# Fitting a nanobody to a ParB/Sulfiredoxin domain-containing protein

How can a binder cover exposed nonpolar groups when acidic and basic side chains lie right beside them? Packing excludes water, but a charge stripped of water needs a new partner. This is the problem posed by a site of strands, helices and loops on a ParB/Sulfiredoxin domain-containing protein from Bacillaceae.

Target sequence: MIKLFRKRWMLFDQIVKTYKPFVTVDYGVISVSPNDIIGLSTPVNQVKNSDKMKELRNSLEQKGWHDECPVDLHLYRLPNGKYTVATDGNHRTYLANQLEIPKIKAMVSLLIPETYIPENIKAKIEEYEQKEKTYRFEAEKLSKSLQSLGEKRKKAKDEFAYKNFCKLIDDMYSKRQYMLLGFARFLNFVPNETAD

The binder is a 123-residue nanobody (VHH), starting from this sequence: QVQLQESGGGLVQPGGSLRLSCAASGFDFSRTYMYWVRQAPEKGLEWVSTIMPGGSKIYYKDSVKGRFTVSRDNAKNTLYLQMNSLKPEDAAQYYCAKSGIDSSSGKPTKSSRGQGTQVTVSS

Modelled complex:
Amino acid sequence: MIKLFRKRWMLFDQIVKTYKPFVTVDYGVISVSPNDIIGLSTPVNQVKNSDKMKELRNSLEQKGWHDECPVDLHLYRLPNGKYTVATDGNHRTYLANQLEIPKIKAMVSLLIPETYIPENIKAKIEEYEQKEKTYRFEAEKLSKSLQSLGEKRKKAKDEFAYKNFCKLIDDMYSKRQYMLLGFARFLNFVPNETAD
Amino acid sequence: QVQLQESGGGLVQPGGSLRLSCAASGFDFSRTYMYWVRQAPEKGLEWVSTIMPGGSKIYYKDSVKGRFTVSRDNAKNTLYLQMNSLKPEDAAQYYCAKSGIDSSSGKPTKSSRGQGTQVTVSS
């Protein structure tokens, strides 16, 4: 059949509203088929009729397709295995789909609805979040104290304590992400592609 | 109010090194994807590197792999780009950019970039 149905783009906000409340998990850069991307963060008419789209089409004609840039495209992977553009990357996504590019590189976060998460895992996540909040509070107190003392009066002990709380904040985030990623793997929510 | 301020640009010879810094404020830096992008004269913005929240994964444009190193110091809210073995094609205005995605939030916001710092490579 020569005539094809025009692709029906959904909006990010409409897609994710049905999954709220949810959490996200950093996954990484993978190659994704544009056919698996169902949503844009901006209305499609604004994407296809933009000056940025004209520039992208001109670059394509001069240099061909280049797939270099994870930062130009950030996707949420949905529970159904499809993707939506979350912020940037609308123009490249639209164009790649129109041109039937087999795969494009994207930064991917996994979207996990909270209703999918067992209470024991939710409780552990809440524990990490509460510890993080406590460490952020202590770090903020130290930061304010250090600023009021100026550079000449800063103590190595207080600088060390501040850095330790910042490390603890990062540790809580990492533990939360690793737990949620392990759960996403258990649910078979992860892509088949290994993140770069 | 989001602020991103790049510094450390300058003039170097081919093969030289520079270290760029980006001071960030007005957002949760430790939970934000951070990028380096660059723009040479008469060219569009070109992605250089991405670093994930917490610094767990780092991605580079192929042409800079092995020469450039991105890092972040979440205690200082500062992003760094160490550039070694600089080539004439690396000459550009370098921008620090933040993603609109905060890994602790389910609602993305608009991405932002700073004013940039100039890197010039001359023989």
């Amino acid at each position: 059949m020569i005539k094809l149905f025009r692709k029906r783009w959904m909006l990010f906000d409409q897609i994710v509203k049905t999954y709220k409340p949810f959490v996200t998990v950093d996954y990484g850069v993978i190659s994704v088929s544009p056919n698996d991307i169902i949503g844009l963060s901006t209305p499609v008419n604004q994407v296809k009729n933009s000056d940025k789209m004209k520039e992208l089409r001109n670059s394509l004609e001069q240099k061909g397709w280049h797939d270099e840039c994870p930062v130009d495209l950030h996707l949420y992977r949905l529970p159904n295995g499809k993707y939506t553009v979350a912020t940037d990357g609308n123009h490249r996504t639209y164009l790649a789909n129109q041109l039937e590019i087999p795969k494009i590189k994207a930064m991917v976060s996994l979207l996990i609805p909270e209703t999918y998460i067992p209470e024991n895992i939710k409780a552990k996540i809440e524990e990490y979040e509460q510890k993080e909040k406590t460490y952020r509070f202590e770090a903020e107190k130290l930061s304010k104290s250090l600023q009021s003392l100026g550079e000449k009066r800063k103590k190595a002990k207080d600088e060390f304590a501040y850095k330790n709380f910042c490390k603890l904040i990062d540790d809580m985030y990492s533990k939360r992400q690793y737990m949620l990623l392990g759960f996403a793997r258990f649910l078979n929510f992860v892509p088949n592609e290994t993140a770069d | 109010q989001v602020q991103l301020q790049e510094s450390g640009g300058g003039l170097v010879q081919p093969g030289g090194s520079l270290r760029l810094s980006c001071a960030a404020s007005g957002f949760d830096f430790s939970r934000t994807y951070m990028y380096w992008v660059r723009q040479a004269p008469e060219k569009g913005l070109e992605w250089v590197s991405t670093i994930m929240p917490g610094g767990s994964k780092i991605y580079y444009k192929d042409s800079v792999k092995g020469r450039f190193t991105v890092s972040r110091d979440n205690a200082k809210n500062t992003l760094y780009l160490q550039m070694n073995s600089l080539k004439p094609e690396d000459a550009a205005q370098y921008y620090c950019a933040k993603s609109g995605i905060d890994s602790s939030s389910g609602k993305p916001t608009k991405s932002s970039r700073g004013q940039g710092t100039q890197v010039t490579v001359s023989s």

All structures and binding effects described here come from computation, and none has been measured. Numbering runs sequentially along each chain rather than following an antibody scheme. Substitutions are always in the binder, whose variable loops are CDR1, CDR2 and CDR3. Each design is made from and compared with the current lead, initially the starting sequence.

## Across the three loops

Design 1. Is R31E/G100L an upgrade?

Result: No, it is predicted to be a large downgrade. In the current lead, CDR1 Arg31 forms a salt bridge with target Glu132, hydrogen-bonds to the backbone of target Ile169 and rests on target Tyr173. CDR3 Gly100 only grazes target Thr87. The variant cannot be placed reliably, so its contacts are unknown. Facing an acid with another acid is a plausible cause, though leucine's bulk may contribute.

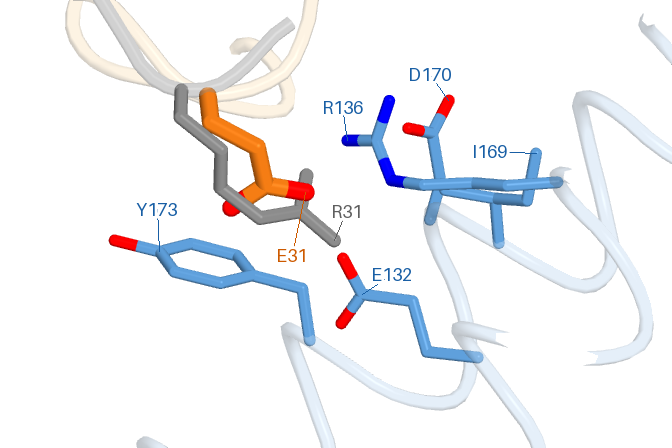
R31E laid onto the earlier pose, with the old side chain gray, the new one orange, and target Glu132, Arg136 and Tyr173 blue. Only one of the repeated predictions is pictured each time, with dashes for its possible hydrogen bonds; the discussion ignores those that don't recur across predictions.

Design 2. What is Y59R/G106S/S111D likely to do to binding?

Result: It is expected to diminish it sharply. CDR2 Tyr59 lies across target Gly28, Val29, Met107 and Asp196, whereas arginine reaches only the last of these. In CDR3, Asp111 gains a hydrogen bond to target His74 but brings negative charge beside target Asp88, and Ser106 finds no lasting partner. The binder shifts, perhaps through both lost packing and repulsion.

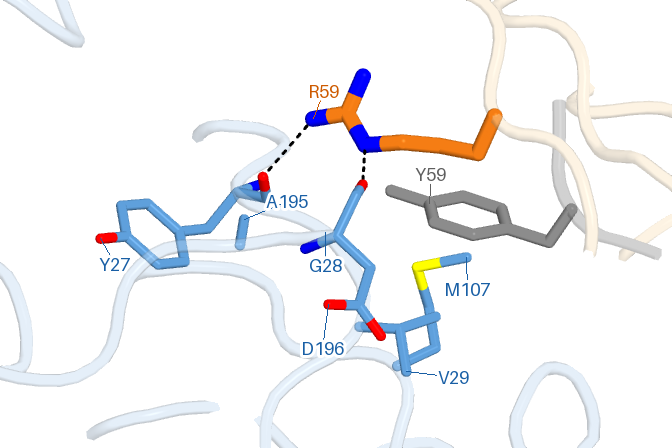
Y59R beside target Gly28, Val29, Met107 and Asp196.

Design 3. Does S56G/I101V/G106N outperform the current lead at binding?

Result: Yes, it is predicted to, and it becomes the lead. Where CDR3 Gly106 made only a glancing contact, asparagine packs against target Phe22 and hydrogen-bonds to its backbone. The smaller Val101 keeps target His74 but releases target Thr87, while CDR2 position 56 has no steady partner either way. The new amide may anchor CDR3, but its effect is not isolated.

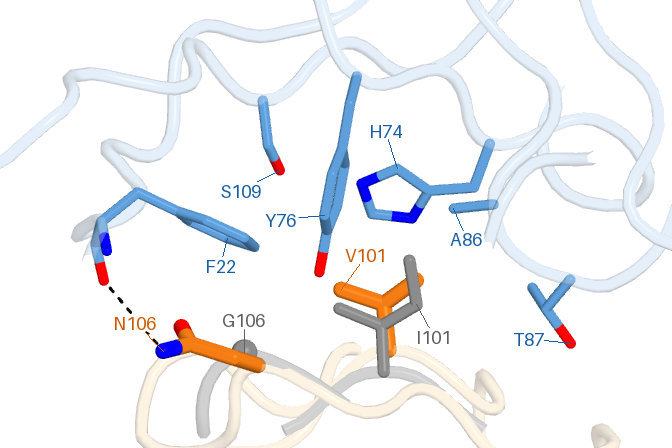
I101V and G106N with target Phe22, His74, Tyr76 and Thr87.

Design 4. Is binding preserved in R31G/G54E?

Result: No, predicted binding is greatly reduced, and no dependable pose emerges. Glycine removes the binder side chain that paired with target Glu132 and leaned on target Tyr173. CDR2 Gly54, which skimmed that same tyrosine, becomes an acid in the neighborhood of target Asp170. Either change could be responsible.

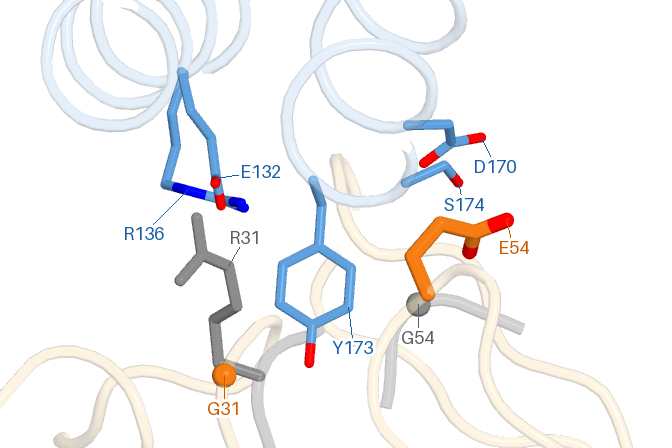
R31G and G54E with target Glu132, Asp170, Tyr173 and Ser174.

## CDR1, the target helices and the neighboring strands

Design 5. Is D28Y/K107R an upgrade?

Result: Yes, a predicted upgrade, and both substitutions carry forward. CDR1 Asp28 gives up a salt bridge with target Arg136, but tyrosine lies against target Glu132, Arg136 and Ile169 and hydrogen-bonds to the glutamate. Long charged side chains offer carbon surface that a ring can cover. In CDR3, Arg107 makes a salt bridge with target Asp13 that lysine lacked, although it approaches positively charged target Lys20. Both changes may contribute.

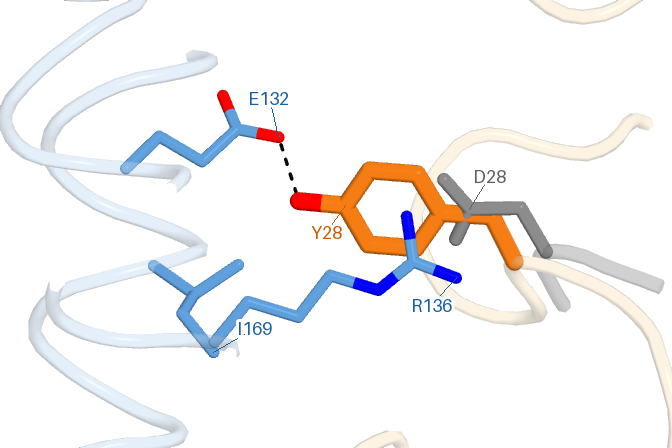
D28Y beside target Glu132, Arg136 and Ile169.

Design 6. What is Y28Q/T50S/M52E likely to do to binding?

Result: The prediction is a severe loss, with no trustworthy bound arrangement. Binder position 28 loses its ring, and CDR2 Thr50, which brushed target Met107, loses a methyl group. Binder Met52 had covered target Asp26, Gly28 and Met107, so glutamate there would plausibly trade nonpolar packing for repulsion from the aspartate.

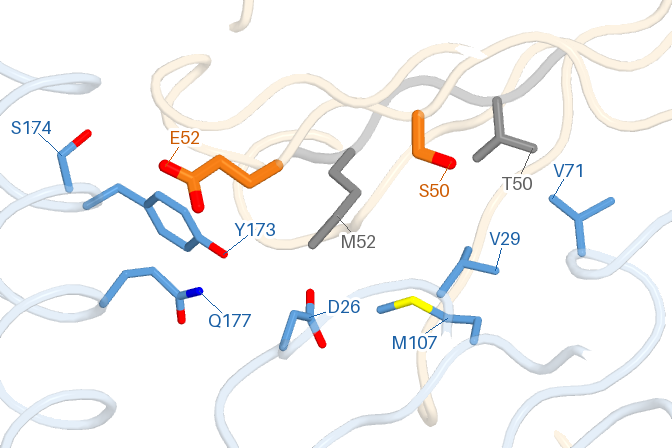
M52E and T50S with target Asp26, Val29 and Met107.

Design 7. Does Y28E/V101S bind better than the current lead?

Result: No, it is predicted to underperform by a wide margin. Binder Glu28 hardly reaches target Arg136 despite their opposite charges, and Ser101 loses valine's contact with target His74. The binder shifts, and its Arg31, Tyr33 and Trp47 all lose packing. Removing nonpolar surface from two loops at once may explain this.

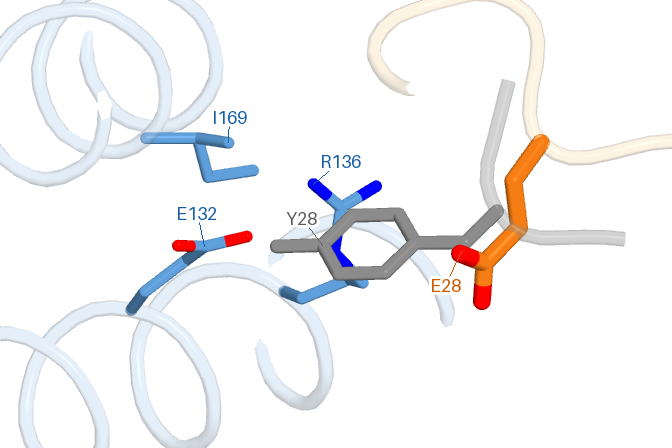
Y28E beside target Glu132, Arg136 and Ile169.

Design 8. Is binding preserved in Y28D/I58T?

Result: No, computed binding is reduced. Binder Asp28 recovers its salt bridge with target Arg136 but gives up tyrosine's broader contact. CDR2 position 58 has no steady target contact before or after. This suggests that the ring is worth more than the ion pair, although Thr58 could act indirectly.

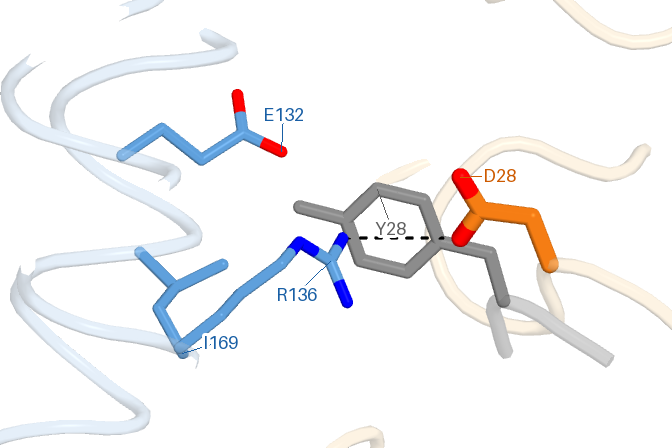
Y28D beside target Glu132, Arg136 and Ile169.

Design 9. Is R31M/M52K an upgrade?

Result: No, it is a steep predicted downgrade, and the pose is unresolved. Methionine cannot reproduce binder Arg31's salt bridge with target Glu132. Lysine puts a charge where binder Met52 lay against the target strands, and any attraction to target Asp26 fails to rescue the pair. Their separate costs are unknown.

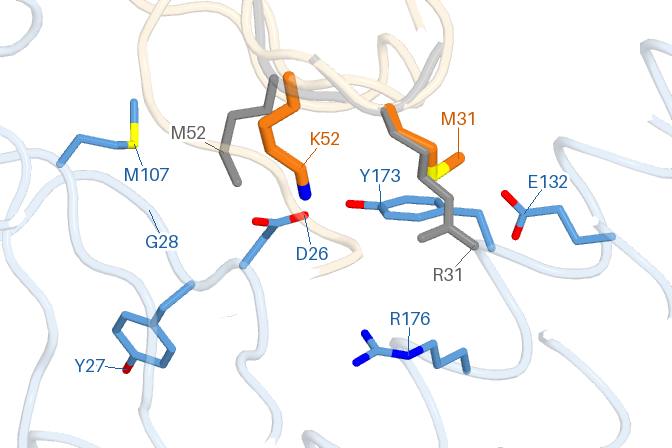
M52K and R31M laid onto the earlier pose, with target Asp26, Met107, Glu132 and Tyr173.

Design 10. What is Y28R/K57D likely to do to binding?

Result: It is expected to diminish it. Binder Arg28 still touches target Arg136, but like charges now meet and the hydrogen bond to target Glu132 is gone. CDR2 position 57 holds no steady contact in either form. Binder Met52 and Tyr59 also leave target Met107, so the cost may extend beyond local repulsion.

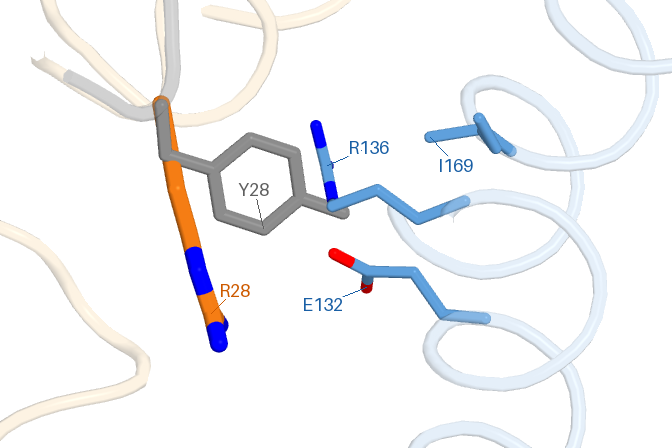
Y28R beside target Glu132, Arg136 and Ile169.

## The CDR2 turn and the target strands

Design 11. Does G54A/G55N outperform the current lead at binding?

Result: Yes, it outperforms in the prediction and takes the lead. Alanine's methyl group turns binder Gly54's faint contact into packing against target Asp170 and Tyr173, while Asn55 just brushes that aspartate. Nearby contacts rearrange: binder Tyr35 gains target Met107 as binder Met52 leaves it. Filling a small gap may help, as may stiffening a glycine-rich turn.

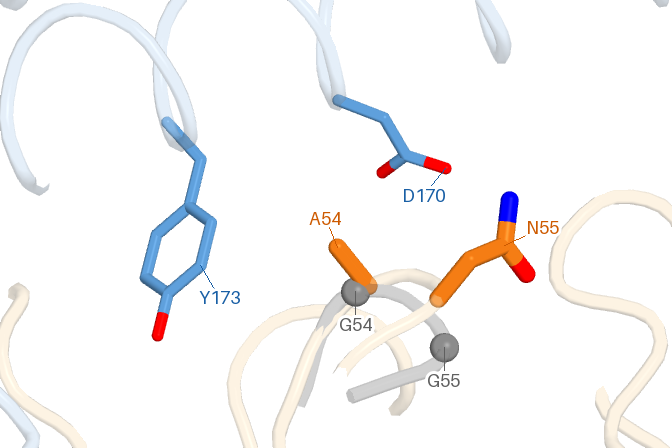
G54A and G55N beside target Asp170 and Tyr173.

Design 12. Is binding preserved in A54G/S103T?

Result: No, modelled binding drops. Without its methyl group, binder position 54 only skims target Asp170 and Tyr173. CDR3 Thr103 exchanges serine's hydrogen bond to target Asp26 for a hydrogen bond and packing with target Tyr173. This fits a useful role for alanine without proving it.

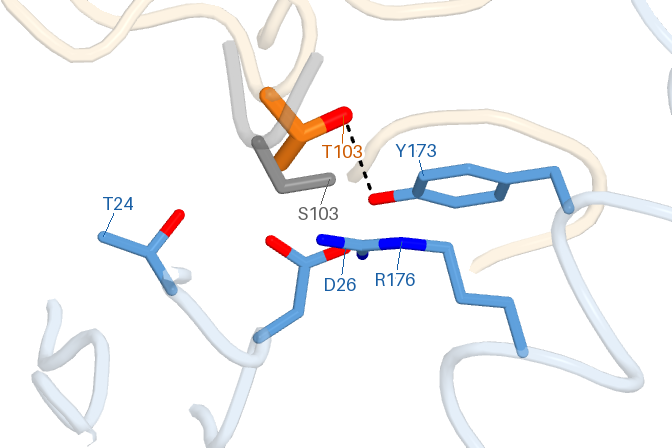
S103T with target Thr24, Asp26, Tyr173 and Arg176.

Design 13. Is Y35W/A54V/P108H an upgrade?

Result: No, it is a predicted downgrade. CDR1 Trp35 spreads over target Val29, Pro70, Val71 and Met107 but loses tyrosine's hydrogen bond to target Asp72. Binder Val54 keeps alanine's partners. CDR3 His108 touches target Thr87, abandoning proline's place against target Phe12 and Ala86. The larger side chains may fit less well, though none can be singled out.

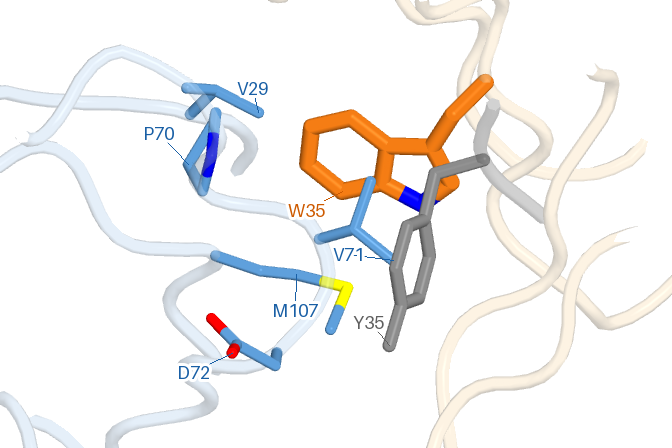
Y35W with target Val29, Pro70, Val71, Asp72 and Met107.

Design 14. What is Y28T/Y33W likely to do to binding?

Result: It is expected to enhance it, and this design becomes the lead. CDR1 Trp33 retains packing with target Asp26, Gly28, His74 and Met107. It gives up tyrosine's hydrogen bonds to the target backbone, but bonds to target Asp26 and packs against target Val108. Binder Thr28 loses the bond to target Glu132 and scarcely meets target Arg136. The larger ring is therefore the likelier source of the gain, by inference from contacts alone.

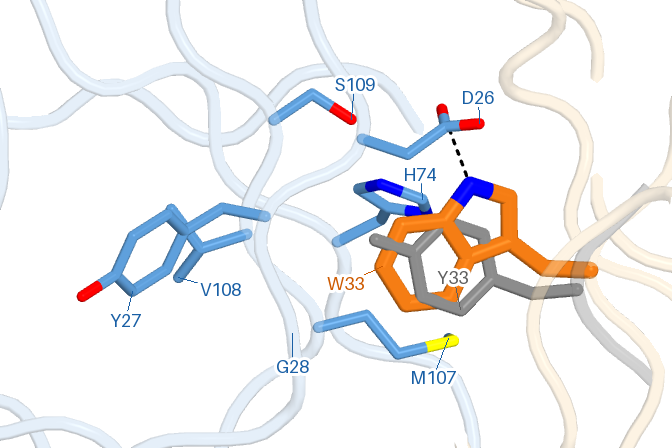
Y33W with target Asp26, Gly28, His74, Met107 and Val108.

Design 15. Does Y35T/S105R outperform the current lead at binding?

Result: No, they are predicted to perform about alike, and the lead stays. Binder Thr35 replaces tyrosine's packing against target Asp72 and Met107 with only light contact. CDR3 Arg105 grazes target Tyr76, as serine did, and binder Asn106 stops packing against target Phe22. The contacts do not explain why these losses cost so little.

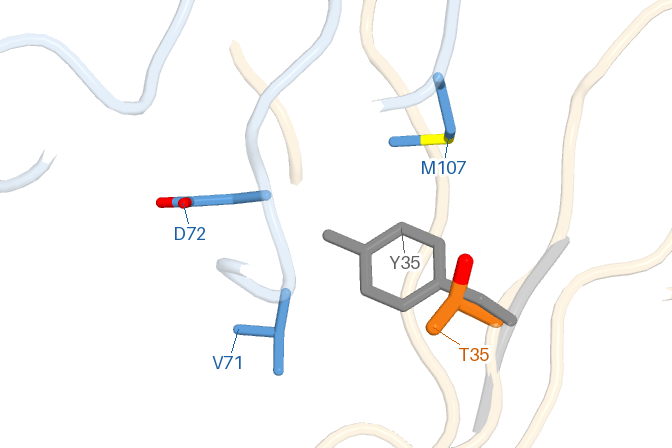
Y35T with target Val71, Asp72 and Met107.

## The whole interface

Design 14 is the best overall and is predicted to bind far better than the start. It carries D28T/Y33W/G54A/G55N/S56G/I101V/G106N/K107R.

Final sequence: QVQLQESGGGLVQPGGSLRLSCAASGFTFSRTWMYWVRQAPEKGLEWVSTIMPANGKIYYKDSVKGRFTVSRDNAKNTLYLQMNSLKPEDAAQYYCAKSGVDSSSNRPTKSSRGQGTQVTVSS

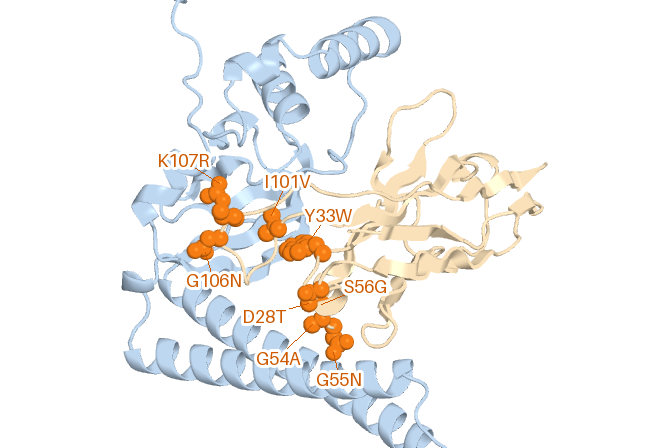
The final complex, with the target pale blue, the binder pale orange and side chains that differ from the start as orange spheres.

The predictions favor aromatic and nonpolar cover for the strands around target Asp26, Gly28 and Met107, supplied by binder Trp33, Met52 and Tyr59. At the helices, they favor binder Arg31 paired with target Glu132, and a small alanine at binder position 54 against target Asp170 and Tyr173. In CDR3, they favor nonpolar Val101 against target His74, the amide side chain of Asn106 beside target Phe22, Pro108 against target Phe12, and neutral Ser111 hydrogen-bonded to target Asp88. Binder positions 28 and 35 appear more accommodating, since each can exchange tyrosine for threonine in at least one combination.

The predictions disfavor designs that remove binder Arg31, put charge at binder positions 52, 54 or 59, make position 101 polar, or add like charges beside target Asp88 or Arg136. Every design changes several residues together, so these preferences remain inferences from combinations.